# Mutations in a minibinder against a cupin domain protein

## Sequences and site

The target, a Cupin type-2 domain-containing protein from a Poribacteria bacterium: MTFGTVYINPGQANPRHMHPNCEEIIYILSGRCDHQLGDEWHALEAGMMLRIPRGVDHCARNTGWDAVRMIIAYSAPDRETIFYDD

The starting binder, 74 residues long: MHMIEIIVSEKEADKLLERMKRRGLPDLVASINPVFPDGKAEIEFFLGSRRFFRRVKKFIREEGVKIEKIRDNN

The site includes a target strand running from T2 to I8, the loop that follows it (N9 to P15), and R79 and F83 farther along the chain. The binder's strand 2 pairs with that strand through backbone hydrogen bonds. Its M1 and F46 rest on the target's P15 and F83, while its E42 and E44 form salt bridges with the target's R79.

All structures and outcomes here come from computational prediction, and none is a laboratory measurement. Each round mutates the template, meaning the best binder so far, and is compared with it.

## The P15 and F83 patch

Round 1 changes M to V at position 1, in strand 1, where the methionine lies against the target's P15 and F83. The variant ranks about level, and the template stays. Valine keeps both partners and adds the target's D85, while the binder's R71 now meets F83. A shorter hydrophobic residue appears to serve equally well here.

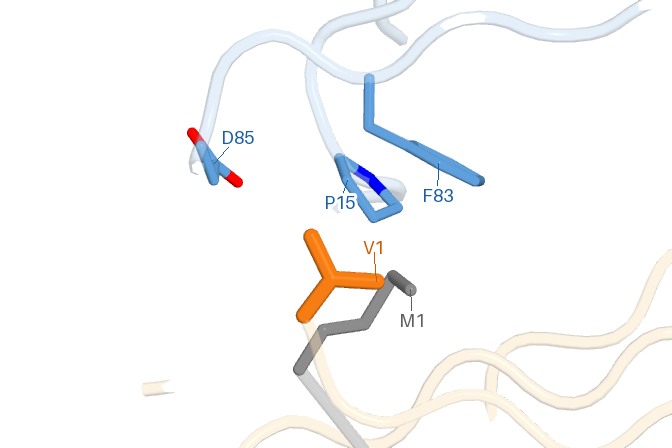
M to V at position 1 beside the target's P15, F83 and D85, with the old side chain gray, the new one orange and target residues blue. The close-ups each come from a single predicted structure, whose polar contacts are dashed; the text goes by what most predictions agree on, which may be fewer bonds.

In round 2, F becomes A at position 46, a strand 3 residue that also covers the target's P15 and F83. This is predicted to weaken binding and is dropped. The variant cannot be placed reliably on the target, but a methyl group would probably leave bare much of the nonpolar surface that the ring covers.

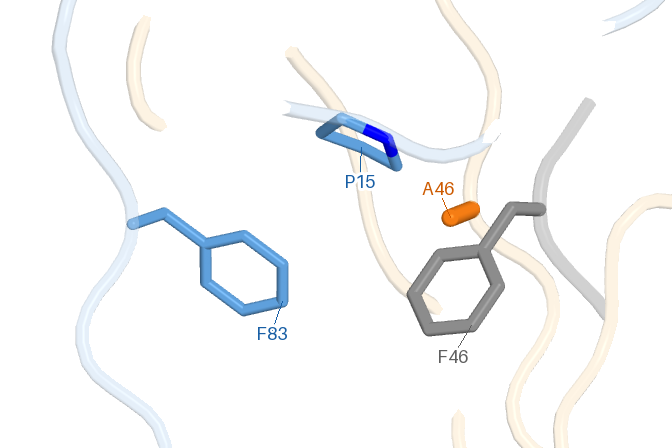
F to A at position 46, with the target's P15 and F83.

## Strand 2 and the loop before it

Round 3 turns D to L at position 27, where the loop aspartate touches and hydrogen-bonds to the target's Q12. The ranking hardly moves, so the template is kept. The variant's pose is uncertain. Since a leucine side chain cannot hydrogen-bond, the link to Q12 seems to matter little.

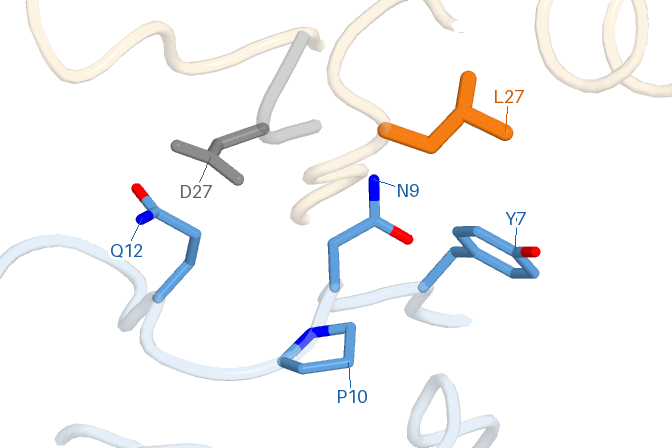
D to L at position 27, overlaid on the earlier design's pose, with the target's Y7, N9, P10 and Q12.

Round 4 tests S to A at position 31, a strand 2 residue that only grazes the target's T5 and V6. Predicted binding is essentially unchanged, and the mutation is not retained. No dependable structure emerges, though the tie suggests that the serine hydroxyl contributes little.

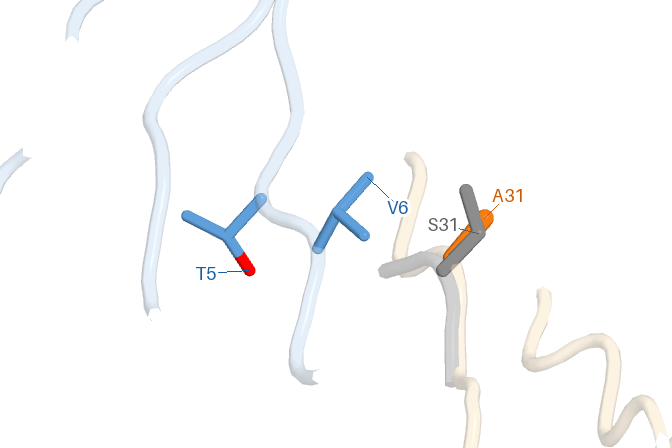
S to A at position 31, with the target's T5 and V6.

In round 5, the mutation is L to I at position 28, whose backbone pairs with that of the target's N9. The variant ranks lower and is discarded. Its placement is unresolved, so the contacts offer no explanation. Isoleucine branches next to the backbone, which might fit poorly where the binder's loop enters the strand.

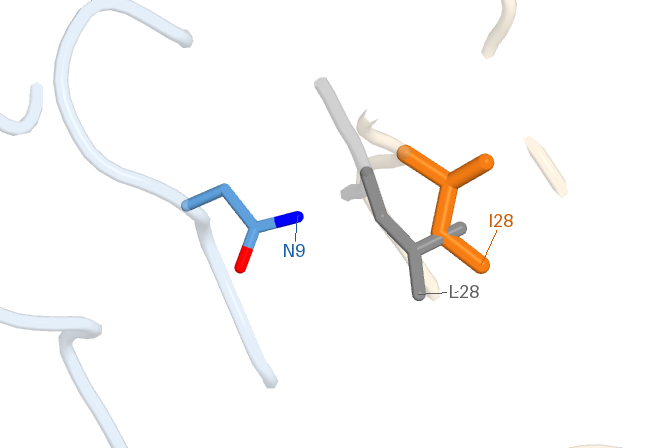
L to I at position 28, with the target's N9.

Round 6 combines D to E at position 14, N to I at position 33 and P to F at position 34. D14, in helix 1, has no lasting target contact; N33 skims the target's T2, F3, G4, Y74 and R79; and P34 rests on its F3. The combination ranks about the same and is not adopted.

The pose shifts, however. The binder's I33 now pairs with the target's T5 and its S31 with Y7, roles previously held by I32 and A30, which suggests that the strand slips by one residue. F34 lies against the target's T2, G4, I72, Y74 and R79, while E14 remains uninvolved. The binder's L28 loses its backbone pairing with N9, though it still hydrogen-bonds to that residue, and packing on the target's I8 and Q12 is reduced. Gains and losses may cancel.

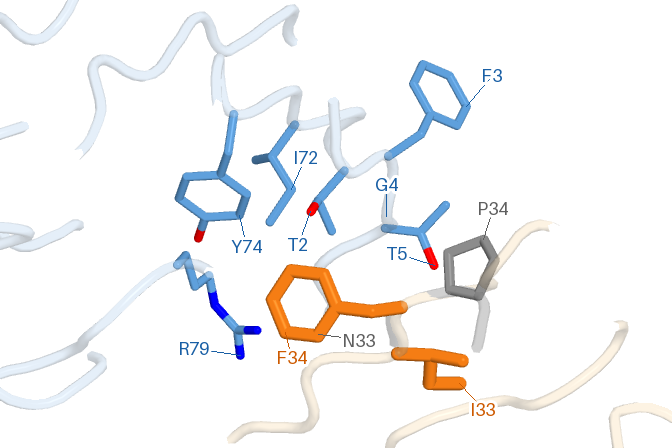
P to F at position 34 and N to I at position 33, with the target's T2, F3, G4, T5, I72, Y74 and R79.

## Strand 3 and the middle of strand 2

Round 7 changes F to L at position 46, over the target's P15 and F83. The variant is predicted to bind worse, and phenylalanine stays. There is no trustworthy pose to inspect. With both alanine and leucine falling short, the patch seems to need the size or flat face of the ring as well as its hydrophobicity.

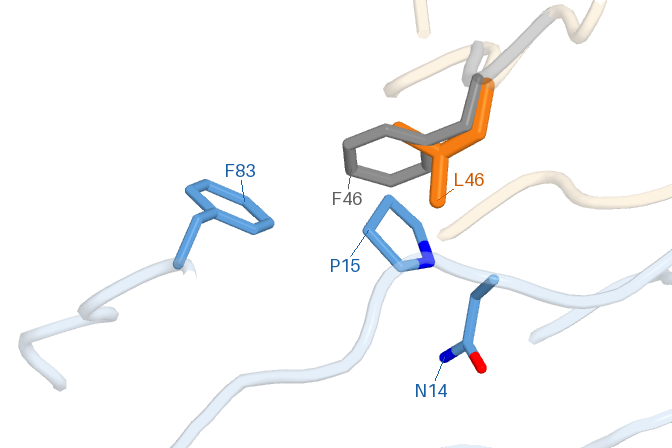
F to L at position 46, overlaid on the earlier design's pose, with the target's N14, P15 and F83.

Round 8 pairs A to G at position 30 with E to D at position 44. The backbone of A30 bonds to the target's Y7, and E44 forms a salt bridge with its R79. The result is a near tie, leaving the template in place. The new contacts are uncertain, but glycine retains the backbone groups and aspartate the charge, so both interactions remain chemically possible.

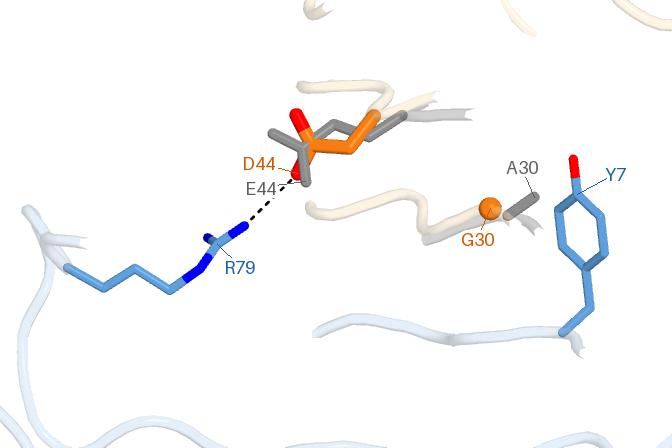
A to G at position 30 and E to D at position 44, with the target's Y7 and R79.

In round 9, E becomes Q at position 42, strand 3's other salt-bridge partner for the target's R79. Predicted binding stays about where it was, and the glutamate is kept. The pose is again unclear. This charge may be dispensable because the binder's E44 can still serve the same arginine.

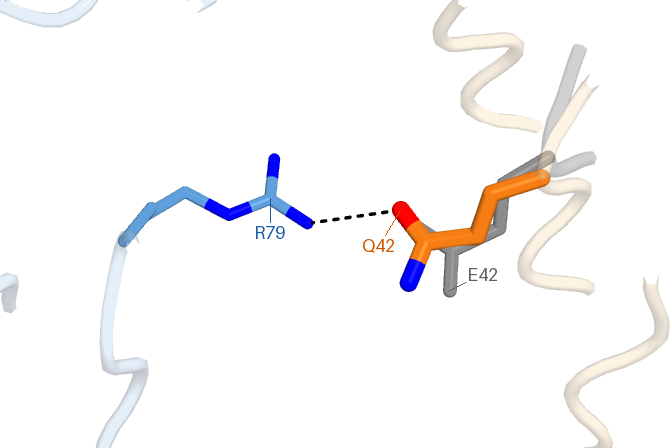
E to Q at position 42, with the target's R79.

## Along strand 2 and across to position 46

Round 10 changes L to F at position 28, the residue paired with the backbone of the target's N9. This is predicted to strengthen binding, and the variant becomes the template. F28 keeps the pairing and adds further backbone hydrogen bonding to N9. The backbone of the binder's P26 also bonds to N9, and its L17 and I32 settle against the target's Y7, although D27 no longer packs on Q12.

None of the new contacts is attributed to the ring itself. It may help indirectly, seating this end of the binder better than leucine or isoleucine does.

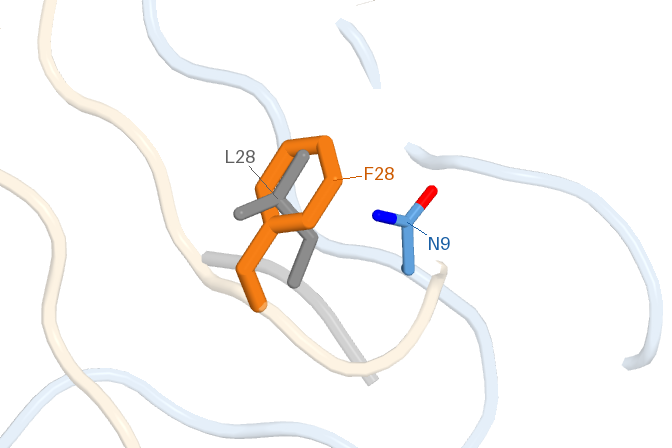
L to F at position 28, with the target's N9.

Round 11 brings together F to L at position 28, V to L at position 29 and F to Y at position 46. In the template, F28 bonds to the target's N9, V29 nestles among its I8, Q12, A13 and N14, and F46 covers its P15 and F83. The variant ranks far lower and is set aside, with no reliable pose. Reversing round 10 probably costs something. The longer leucine at position 29 or the added hydroxyl at position 46 could also fit badly, but neither is tested alone.

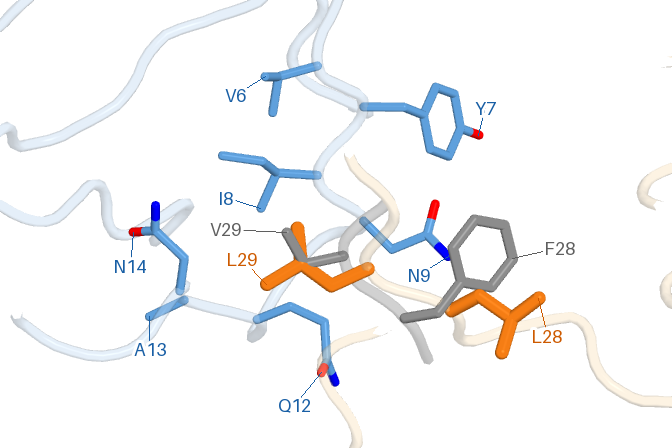
V to L at position 29 and F to L at position 28, with the target's V6, Y7, I8, N9, Q12, A13 and N14.

Round 12 makes three mutations in strand 2: A to Y at position 30, S to G at position 31 and N to F at position 33. A30 pairs with the target's Y7, S31 brushes its T5, V6 and R79, and N33 lies loosely by its T2, F3, G4, Y74 and R79. The ranking is much the same, and none is carried forward.

Y30 keeps the backbone bond and packs against Y7, G31 stays marginal, and F33 contacts T2, G4, Y74 and R79. The binder's F28 also reaches the target's Q12. However, L17 leaves Y7, and the extra bonds from P26 and F28 to N9 disappear. The new packing may simply be traded for contacts gained in round 10.

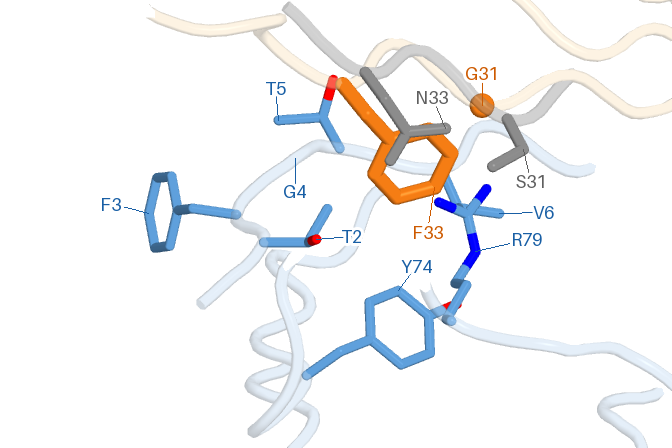
N to F at position 33 and S to G at position 31, with the target's T2, F3, G4, T5, V6, Y74 and R79.

In round 13, F becomes N at position 46, facing the target's P15 and F83. Binding is predicted to weaken sharply, and the template stands. No credible pose is found. Asparagine is both smaller and polar, so it presumably makes a particularly poor cover for this nonpolar patch.

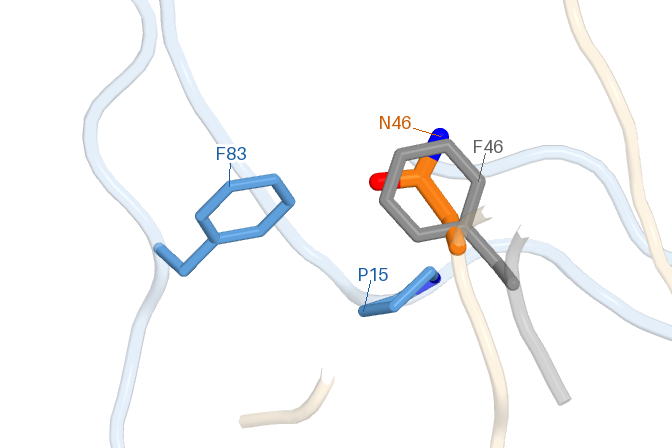
F to N at position 46, with the target's P15 and F83.

## The surface around Y74 and R79

Round 14 changes S to E at position 31, where the serine makes only glancing contact with the target's T5, V6 and R79. The variant is predicted to bind better and takes over as the template. E31 lies along the target's V6 and I72, hydrogen-bonds to Y74 and forms a salt bridge with R79. The binder's D27 returns to the target's Q12, and its N33 meets T2. Glutamate likely suits the spot because its carbon chain spans nonpolar surface and delivers a carboxylate to polar partners, a reach that serine, alanine and glycine lack.

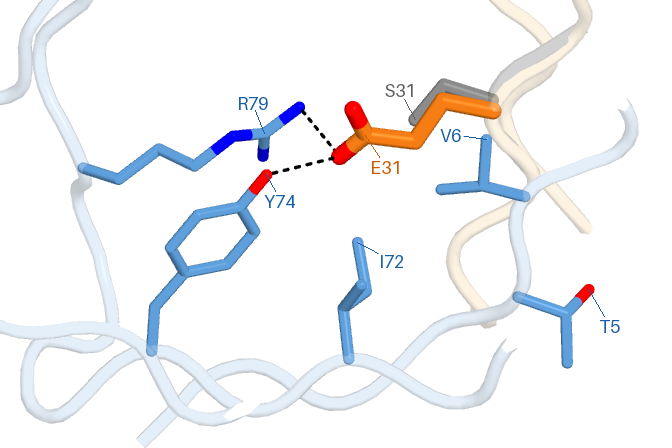
S to E at position 31, with the target's T5, V6, I72, Y74 and R79.

Round 15 combines A to P at position 30, P to M at position 34 and E to H at position 44. A30 pairs with the target's Y7, P34 now only skirts its F3 and G4, and E44 holds a salt bridge to its R79. The combination is predicted to bind much worse and is dropped. Its pose is undetermined, and no single mutation can be blamed. Proline lacks the backbone NH used in strand pairing, and histidine removes a negative charge beside R79; either could contribute.

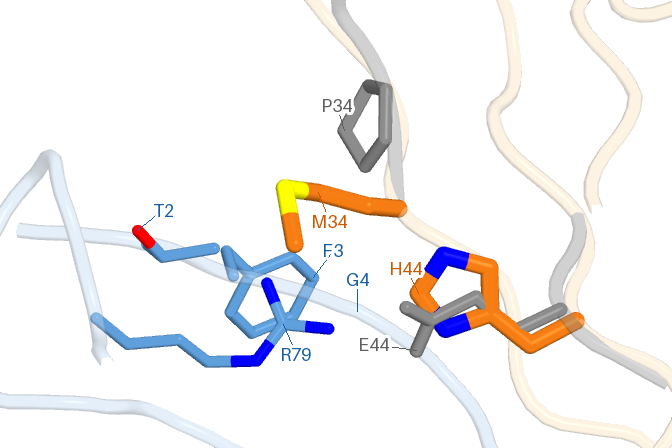
P to M at position 34 and E to H at position 44, overlaid on the earlier design's pose, with the target's T2, F3, G4 and R79.

In round 16, P becomes F at position 34, lightly touching the target's F3 and G4, and V becomes L at position 35, a loop residue without steady target contact. The variant ranks alongside the template, which is retained. F34 extends the backbone pairing to F3 and rests on F3, G4 and T5, while L35 stays uninvolved. The target's R79 gains a salt bridge with the binder's E42 but loses the one with E31, which may offset the longer pairing.

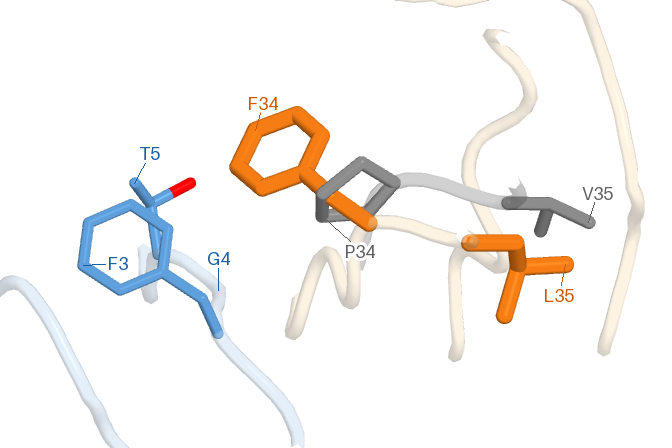
P to F at position 34 and V to L at position 35, with the target's F3, G4 and T5.

## The flanks of strand 2 and the helices

Round 17 changes P to N at position 26, D to R at position 27 and N to I at position 33. The backbone of P26 bonds to the target's N9, D27 leans on its Q12, and N33 touches its T2. This variant ranks higher and becomes the template with all three mutations. N26 keeps the bond to N9, R27 only brushes N9 and Q12, and I33 stays on T2. These contacts do not explain the gain, and no mutation is isolated. Isoleucine's preference for strands is one possible contribution, although it brings no net gain in the round 6 combination.

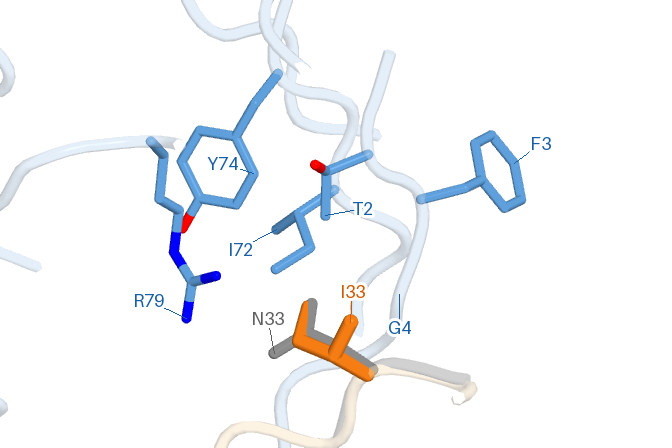
N to I at position 33, with the target's T2, F3, G4, I72, Y74 and R79.

Round 18 changes K to N at position 21, in helix 1, and I to L at position 60, in helix 2. Neither original residue has a persistent target contact. The pair is predicted to strengthen binding greatly and enters the template. N21 hydrogen-bonds to the target's Y7 and N9, L60 makes no steady contact, and the binder's F28 gives up its extra bond to N9 while keeping the backbone pairing. The short amide, able to donate and accept hydrogen bonds, offers a plausible explanation, but an effect of L60 on the binder's fold cannot be excluded.

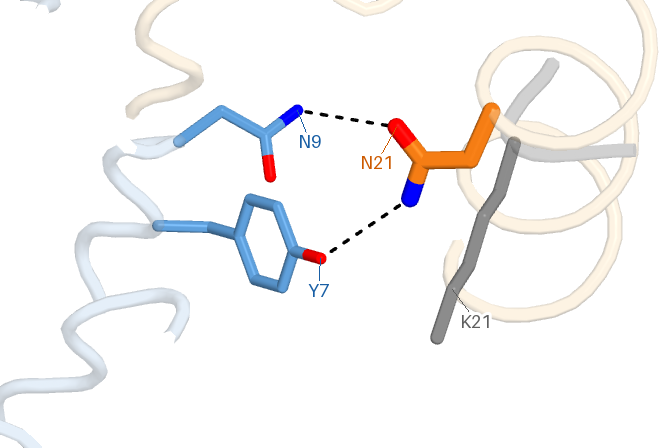
K to N at position 21, with the target's Y7 and N9.

## The resulting complex

The best design overall comes from round 18: MHMIEIIVSEKEADKLLERMNRRGLNRFVAEIIPVFPDGKAEIEFFLGSRRFFRRVKKFLREEGVKIEKIRDNN

It carries N21, N26, R27, F28, E31, I33 and L60, has a confidently modelled interface, and is predicted to bind far better than the starting design.

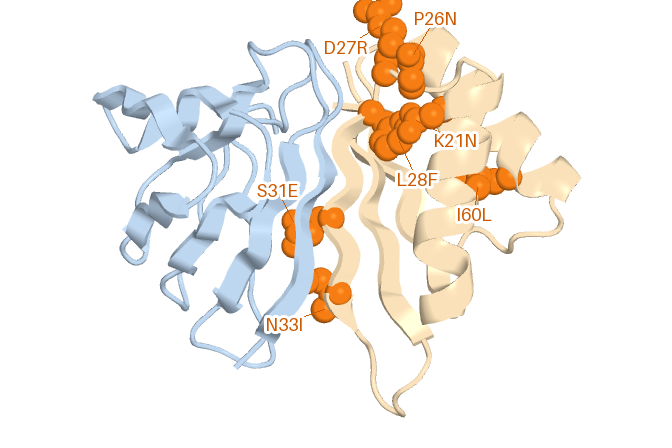
The whole final complex, with the target pale blue, the binder pale orange and side chains that differ from the start as orange spheres.

## What this target wants from a binder

The predictions favor a binder strand whose backbone at positions 28, 30 and 32 pairs with the target's N9, Y7 and T5. Phenylalanine is preferred at position 28 and, in the final model, joins the binder's L17 against Y7. Valine at position 29 fits among the target's I8, Q12, A13 and N14. Position 31 favors glutamate, long enough to reach the target's Y74 and R79, with the binder's E44 also engaging that arginine.

The target's P15 and F83 are best served by phenylalanine at position 46, with methionine or valine at position 1. Asparagine at position 21, bonding to the target's Y7 and N9, and isoleucine at position 33, against its T2 and R79, both belong to favored combinations, though neither is tested alone.

The predictions argue against smaller or polar residues at position 46 and isoleucine at position 28. Proline at position 30 is suspect on chemical grounds, with evidence only from a combined mutation. Bulky aromatics at positions 30, 33 and 34 add packing but bring no net predicted gain in the combinations tried, each of which gives up contacts elsewhere.